Nanobody substitutions against a PqqD family protein

The starting design is a 120-residue nanobody whose CDR3 loop lies between a helix and a strand of its target, with framework residues resting on a nearby loop. The target is the PqqD family protein of the HPr-rel-A system from Plasticicumulans lactativorans, or possibly one domain of it. All structures and outcomes here come from computation, not measurement.

Target sequence: MVATSARGCWRINPTCILHWRHWDEGYVLFDAASGLTHALNVIGAVCLETLAAGSRDEAELAAAVRHELDLGPDELSAGELHLLLARFDELGLAEPVSA

Starting binder: QVQLQESGGGLVQPGGSLRLSCAASGSDFDDNVQGWYRQTPGNQRELVATIGGKRSTEYADSLKGRFTISRENAENTVYLQMNSLKPEDTAIYYCKYVDPEDNLFFTSYWGQGTQVTVSS

Modelled complex:
Amino acid sequence: MVATSARGCWRINPTCILHWRHWDEGYVLFDAASGLTHALNVIGAVCLETLAAGSRDEAELAAAVRHELDLGPDELSAGELHLLLARFDELGLAEPVSA
Amino acid sequence: QVQLQESGGGLVQPGGSLRLSCAASGSDFDDNVQGWYRQTPGNQRELVATIGGKRSTEYADSLKGRFTISRENAENTVYLQMNSLKPEDTAIYYCKYVDPEDNLFFTSYWGQGTQVTVSS
């Protein structure tokens, strides 16, 4: 990963073909391009939906997710969001925007 | 299951220093975010500092320069060095450990808290 500022910009992976299903405890996401299925909690789902609407830097993304879910000050740190984004990158769901 | 052991709290005079530690055990994941939060009576817990697996750090703006979070090289132990302590730093300090799980469910673990009291 090219080391930009500590909280770089992210986008949904443009090669994904994503299909969503909601069930009681969370969301199931099928990526038709990879053939893989992913289970997400509501924070992960809102994060990906926010990115699907446009690329965001991590601060903008954190603010949007915290607002949408009415999160308290101990519920989503910048480091925790970055960990989630890194996992999305590993799974081919999201990627940093190159400088 | 992750178990957290906090230590290092106590009574200190204004201007003094304390070093909190939080040892995490029972983890079988390489990635994590660990951090310190604090809470005064009647208020929500608030961020103090976090440190990620890439040694990325985050601090509450008001605490920058006085508090330093660090992590031991070979272990899941984080430290909070608190310098120039003020009475308003009096709080219960909680360690938080966030561990990724398969399928993007993250689990958060909290310590029992350690009291820091800054009083003359």

Numbering is sequential along each chain, without an antibody scheme. Binder L104 sits among target L40, R87, F88 and L91, while binder F105 follows target A39 to N41. Binder V33, V98, P100 and F106 lie along the helix. The framework meets target P73 and D74, and binder E58 and K96 supply polar contacts.

Could you say whether N103V, in the binder's CDR3, is a favourable change for binding?

Prediction: Yes, favourable, and it becomes the running best. N103 rested on target A39, whereas valine lies against L83, L84 and R87 on the helix, a largely nonpolar patch that probably suits it. The backbones of binder L104 and F105 also gain hydrogen bonds to target N41.

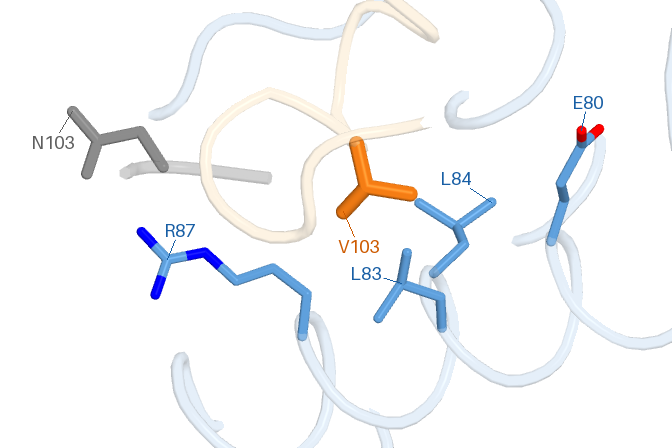
N103V is shown near target L83, L84 and R87, with the old side chain gray and laid onto the new pose, the new one orange and the target blue. These views use one predicted model apiece and draw its polar contacts as dashes; the description keeps to bonds found in a majority of the models.

Does P100F, also in CDR3, hurt binding?

Prediction: Yes, badly. Proline lay against target L83, and the variant yields no reliable model of the complex. With binder V103 already on that part of the helix, this version of the loop may lack room for a phenyl ring.

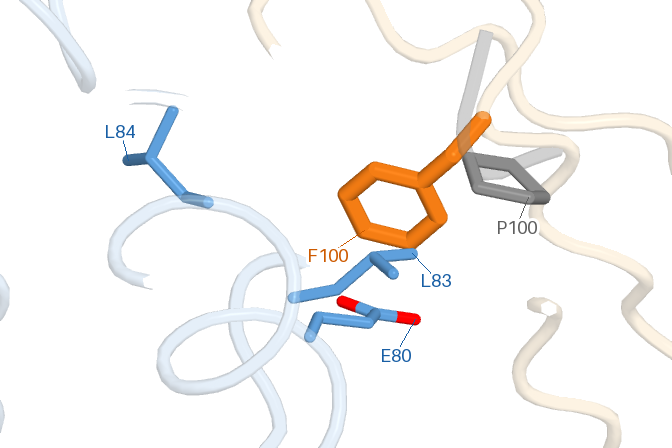
P100F is overlaid on the earlier pose beside target E80, L83 and L84.

Would F106L, further along CDR3, be a gain or a loss?

Prediction: A gain, and it is carried forward. In the running best, F106 has settled against target I43, L76 and E80. Leucine keeps I43 and E80 and trades L76 for L84. Binder V98 now reaches target L83, while P100 leaves it and V103 leaves L84. The smaller hydrophobic side chain may fit more easily beside the helix.

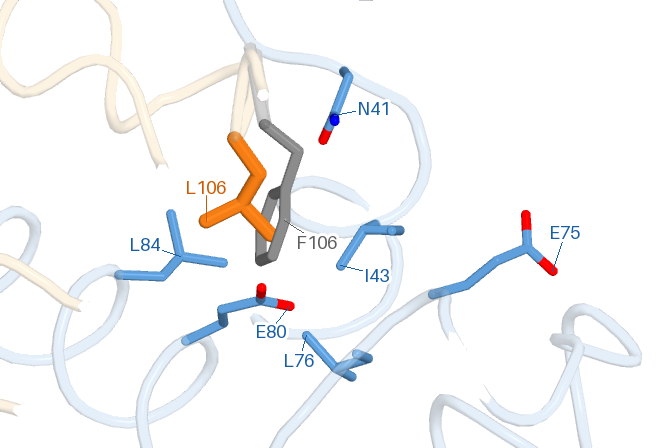
F106L is shown among target I43, L76, E80 and L84.

Is L104G, in CDR3, a favourable change?

Prediction: No, strongly unfavourable. Leucine filled the space between target L40, R87, F88 and L91, and with glycine the binder cannot be placed with confidence. Losing the side chain presumably empties a hydrophobic pocket and loosens the loop.

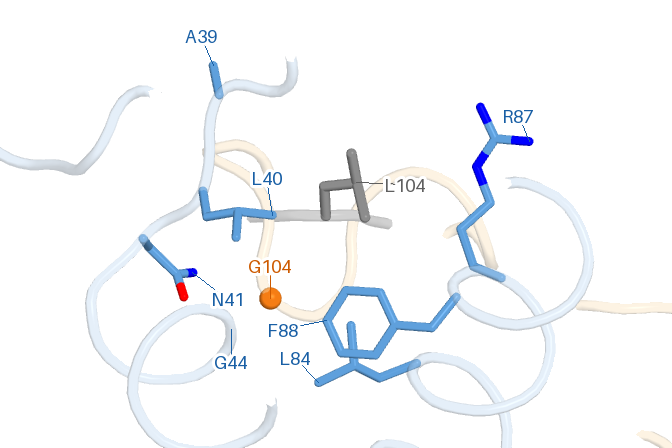
L104G is shown with target L40, R87 and F88.

Does E58K, in CDR2, hurt binding?

Prediction: Yes, severely. Glutamate lay against target A78 and hydrogen-bonded to its backbone, and the lysine variant has no dependable pose. A78 is at the start of the helix, where exposed backbone NH groups generally welcome a negative charge, so a positive one is probably a poor match.

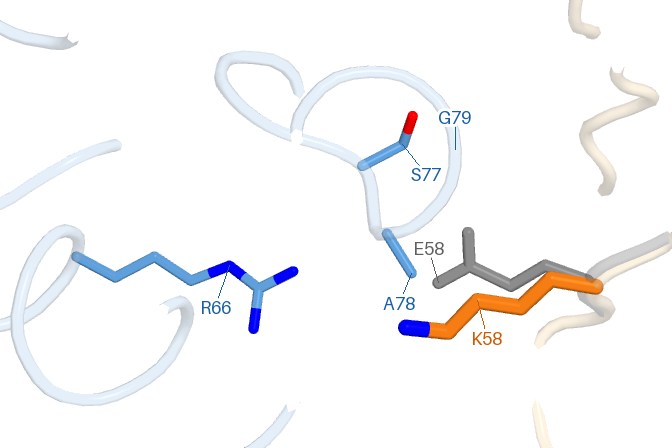
E58K is overlaid on the earlier pose near target S77, A78 and G79.

Would F105I, in CDR3, be a gain or a loss?

Prediction: A loss. Phenylalanine covered target A39, L40 and N41, with its backbone hydrogen-bonded to N41. Isoleucine only grazes these residues and loses the bond. Contacts along the helix shift too, and binder D31 comes near the like charge of target E90. A side chain branched next to the backbone may be unable to lie as closely along this stretch.

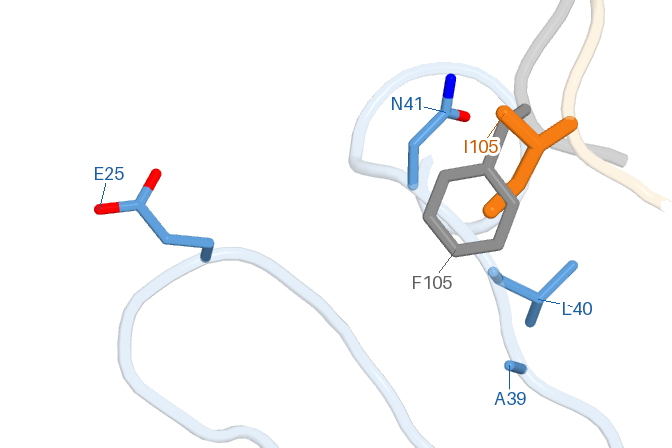
F105I is shown beside target A39, L40 and N41.

Could you say whether L106I, in CDR3, is favourable?

Prediction: No, it is much worse. Leucine reached target I43, E80 and L84, but isoleucine merely brushes N41. Binder P100 regains target L83, yet L104 loses R87 and F105 loses its hydrogen bond to N41. The two side chains are isomers, so shape is the likely cause.

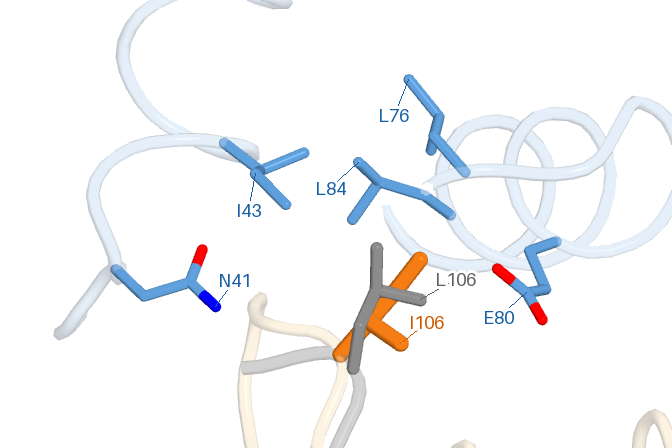
L106I is shown with target N41, I43, E80 and L84.

Does K96H, at the base of CDR3, hurt binding?

Prediction: Yes, greatly. Lysine formed a salt bridge with target E80 and a hydrogen bond to the backbone of D74, and no trustworthy complex emerges with histidine. Shorter and mostly uncharged, histidine probably cannot do either job at this acidic site.

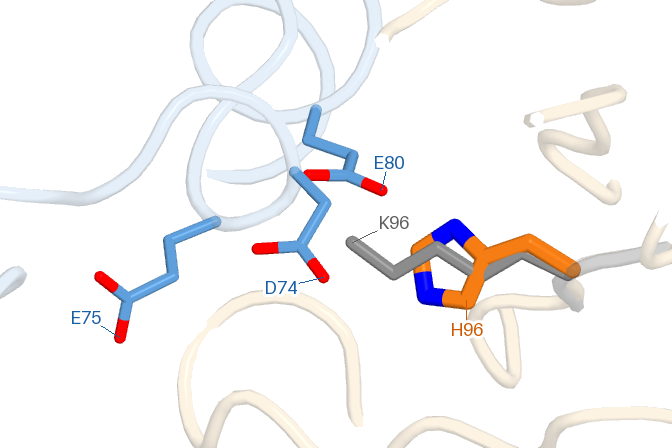
K96H is overlaid on the earlier pose near target D74, E75 and E80.

Would D99S/P100F/V103N/F105M, all in CDR3, be a gain or a loss?

Prediction: A gain, and the set becomes the running best. D99 and P100 had no lasting target contacts. Now S99 grazes target L83, and F100 covers L83, L84 and R87. Position 103, an asparagine again, moves from the helix to target H38. M105 lies along target A39 to N41 as phenylalanine did, while the backbone hydrogen bond to N41 passes to binder L106, which leaves I43 and E80. Binder D31 gains a salt bridge with target R87, and L104 adds H38.

P100F fared badly alone, so its effect depends on its neighbours. The departure of V103 may free the helix for the ring, but no single substitution can be credited.

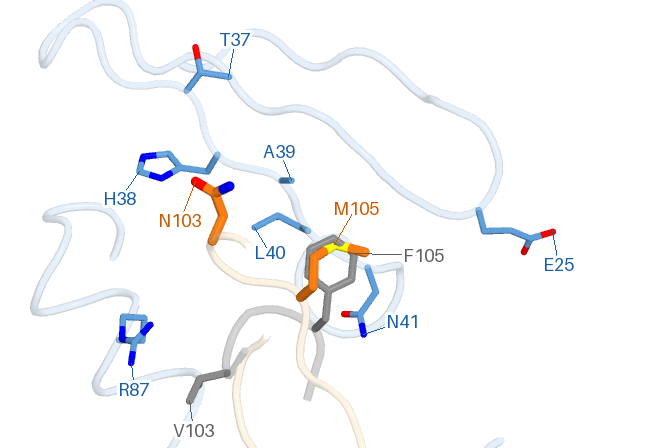
F105M and V103N are shown with target H38, A39, L40, N41 and R87.

Is N103S, in CDR3, a favourable change?

Prediction: It is neutral, so N103 stays. Asparagine rested on target H38, whereas serine makes a backbone hydrogen bond to R87, and binder L106 picks up target L83. These exchanges seem to balance out.

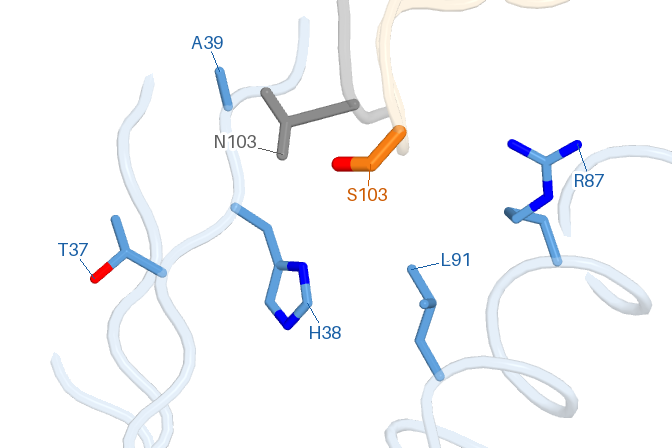
N103S is shown near target H38, A39 and R87.

Does D102L, in CDR3, hurt binding?

Prediction: No, binding is essentially unchanged, and D102 is kept. Aspartate only skims target A39, and leucine skims A39 and R87. The position appears too peripheral for a hydrophobic side chain to add much.

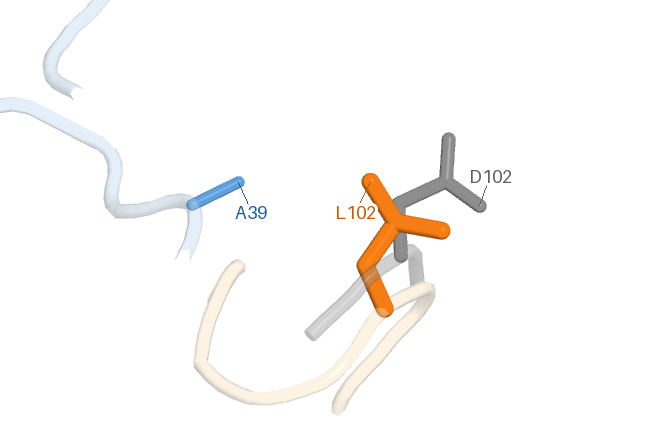
D102L is shown beside target A39.

Would T50L/K96W/F100Y/L104V, spanning CDR2 and CDR3, be a gain or a loss?

Prediction: A large loss, with no credible pose. Binder T50 hardly met target S77, but K96 held D74 and E80, F100 covered the helix, and L104 filled its pocket. Tryptophan removes the positive charge and valine shortens the reach into the pocket. Either could be harmful, though this round cannot separate the substitutions.

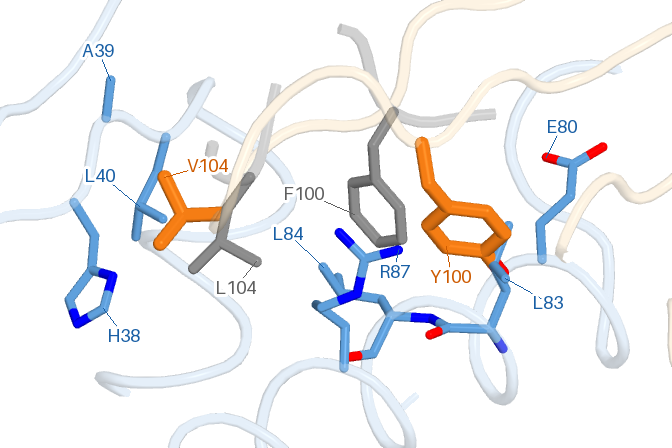
L104V and F100Y are overlaid on the earlier pose with target L40, L83, L84 and R87.

Could you say whether K96R, at the base of CDR3, is favourable?

Prediction: No, strongly unfavourable. Arginine keeps the salt bridge with target E80 but loses the hydrogen bond to the D74 backbone, and binder R45 loses its own salt bridge with D74. Charge alone seems insufficient here, and lysine's compact tip probably fits better than the broad guanidinium group.

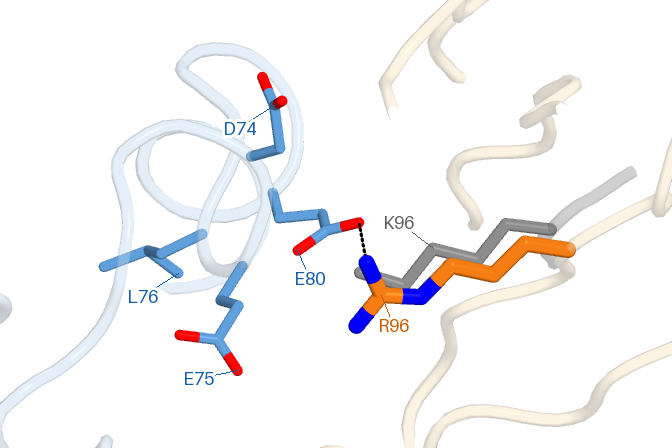
K96R is shown with target D74, E75 and E80.

Does L104F, in CDR3, hurt binding?

Prediction: Yes, badly. Leucine nestled among target H38, L40, R87, F88 and L91, with a hydrogen bond between its backbone and that of A39. With phenylalanine the placement of the binder becomes uncertain, suggesting that the pocket cannot take a bulky, rigid ring.

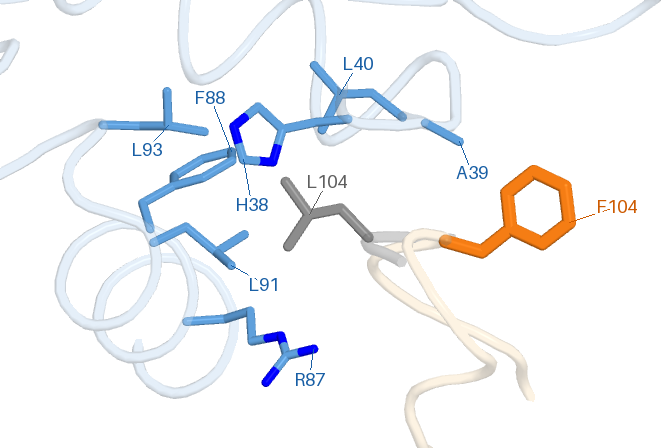
L104F is shown among target H38, L40, R87, F88 and L91.

Would L104D, at the same position, be a gain or a loss?

Prediction: A large loss, again without a reliable pose. Aspartate would bury a charge where leucine met target L40, F88 and L91, a cost that nearby R87 apparently cannot offset.

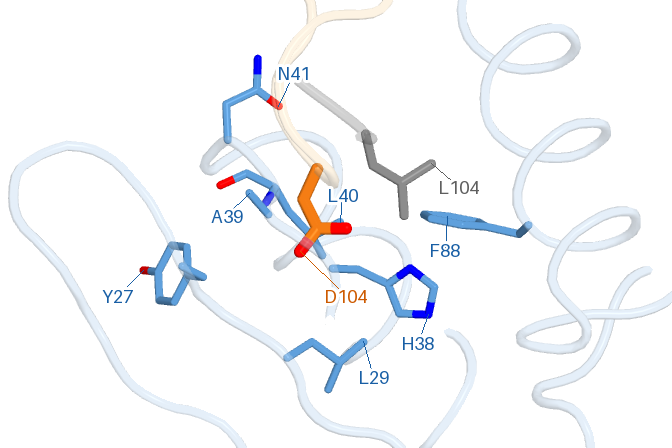
L104D is overlaid on the earlier pose near target H38, L40 and F88.

Is D31E/T50S/F100R/L106R, across the CDR loops, a favourable change?

Prediction: No, it is far worse, and no convincing complex is modelled. Binder D31 paired with target R87, T50 grazed S77, F100 covered L83, L84 and R87, and the L106 backbone bonded to N41. Arginines beside a leucine-rich surface and target R87 are plausible culprits, but their effects are not isolated.

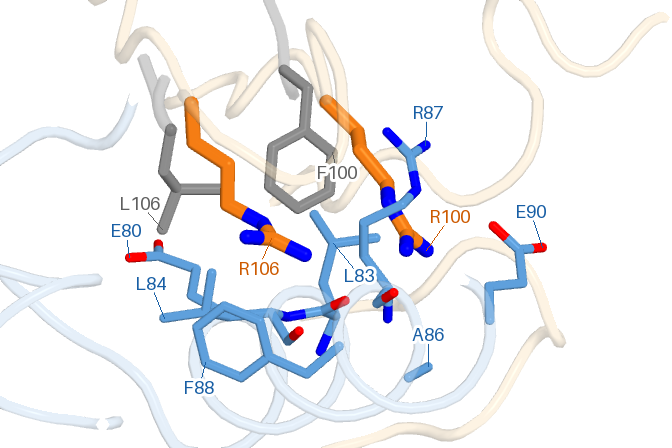
L106R and F100R are overlaid on the earlier pose with target E80, L83, L84 and R87.

The best design overall comes from round nine and differs from the start by D99S/P100F/F105M/F106L. It is predicted to bind far better than the starting design, with a confidently modelled interface.

Final binder: QVQLQESGGGLVQPGGSLRLSCAASGSDFDDNVQGWYRQTPGNQRELVATIGGKRSTEYADSLKGRFTISRENAENTVYLQMNSLKPEDTAIYYCKYVSFEDNLMLTSYWGQGTQVTVSS

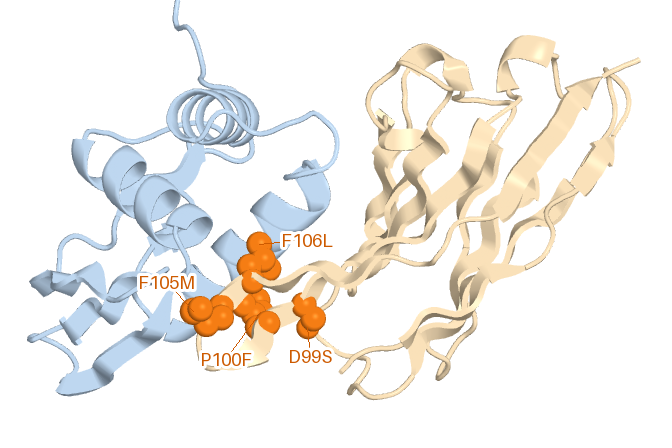
The final complex is shown with the target pale blue, the binder pale orange and the side chains that differ from the start as orange spheres.

Against this target, the predictions favor leucine at binder position 104, in the pocket lined by target L40, F88 and L91. They favor lysine at 96, linking target D74 and E80, and glutamate at 58, at the start of the helix. Binder Y37, Q44, R45 and W110 rest on the target's P73 and D74 loop, though no substitution tests them.

The patch at target L83, L84 and R87 appears to want hydrophobic cover, from either binder V103 or, in the remodelled loop, F100. Phenylalanine or methionine at 105 and leucine at 106 suit the region around target A39 to N41, and positions 102 and 103 allow some freedom. The predictions argue against isoleucine at 105 or 106, lysine at 58, histidine or arginine at 96, phenylalanine at 100 in the earlier loop with V103, and a much smaller, bulkier or charged residue at 104.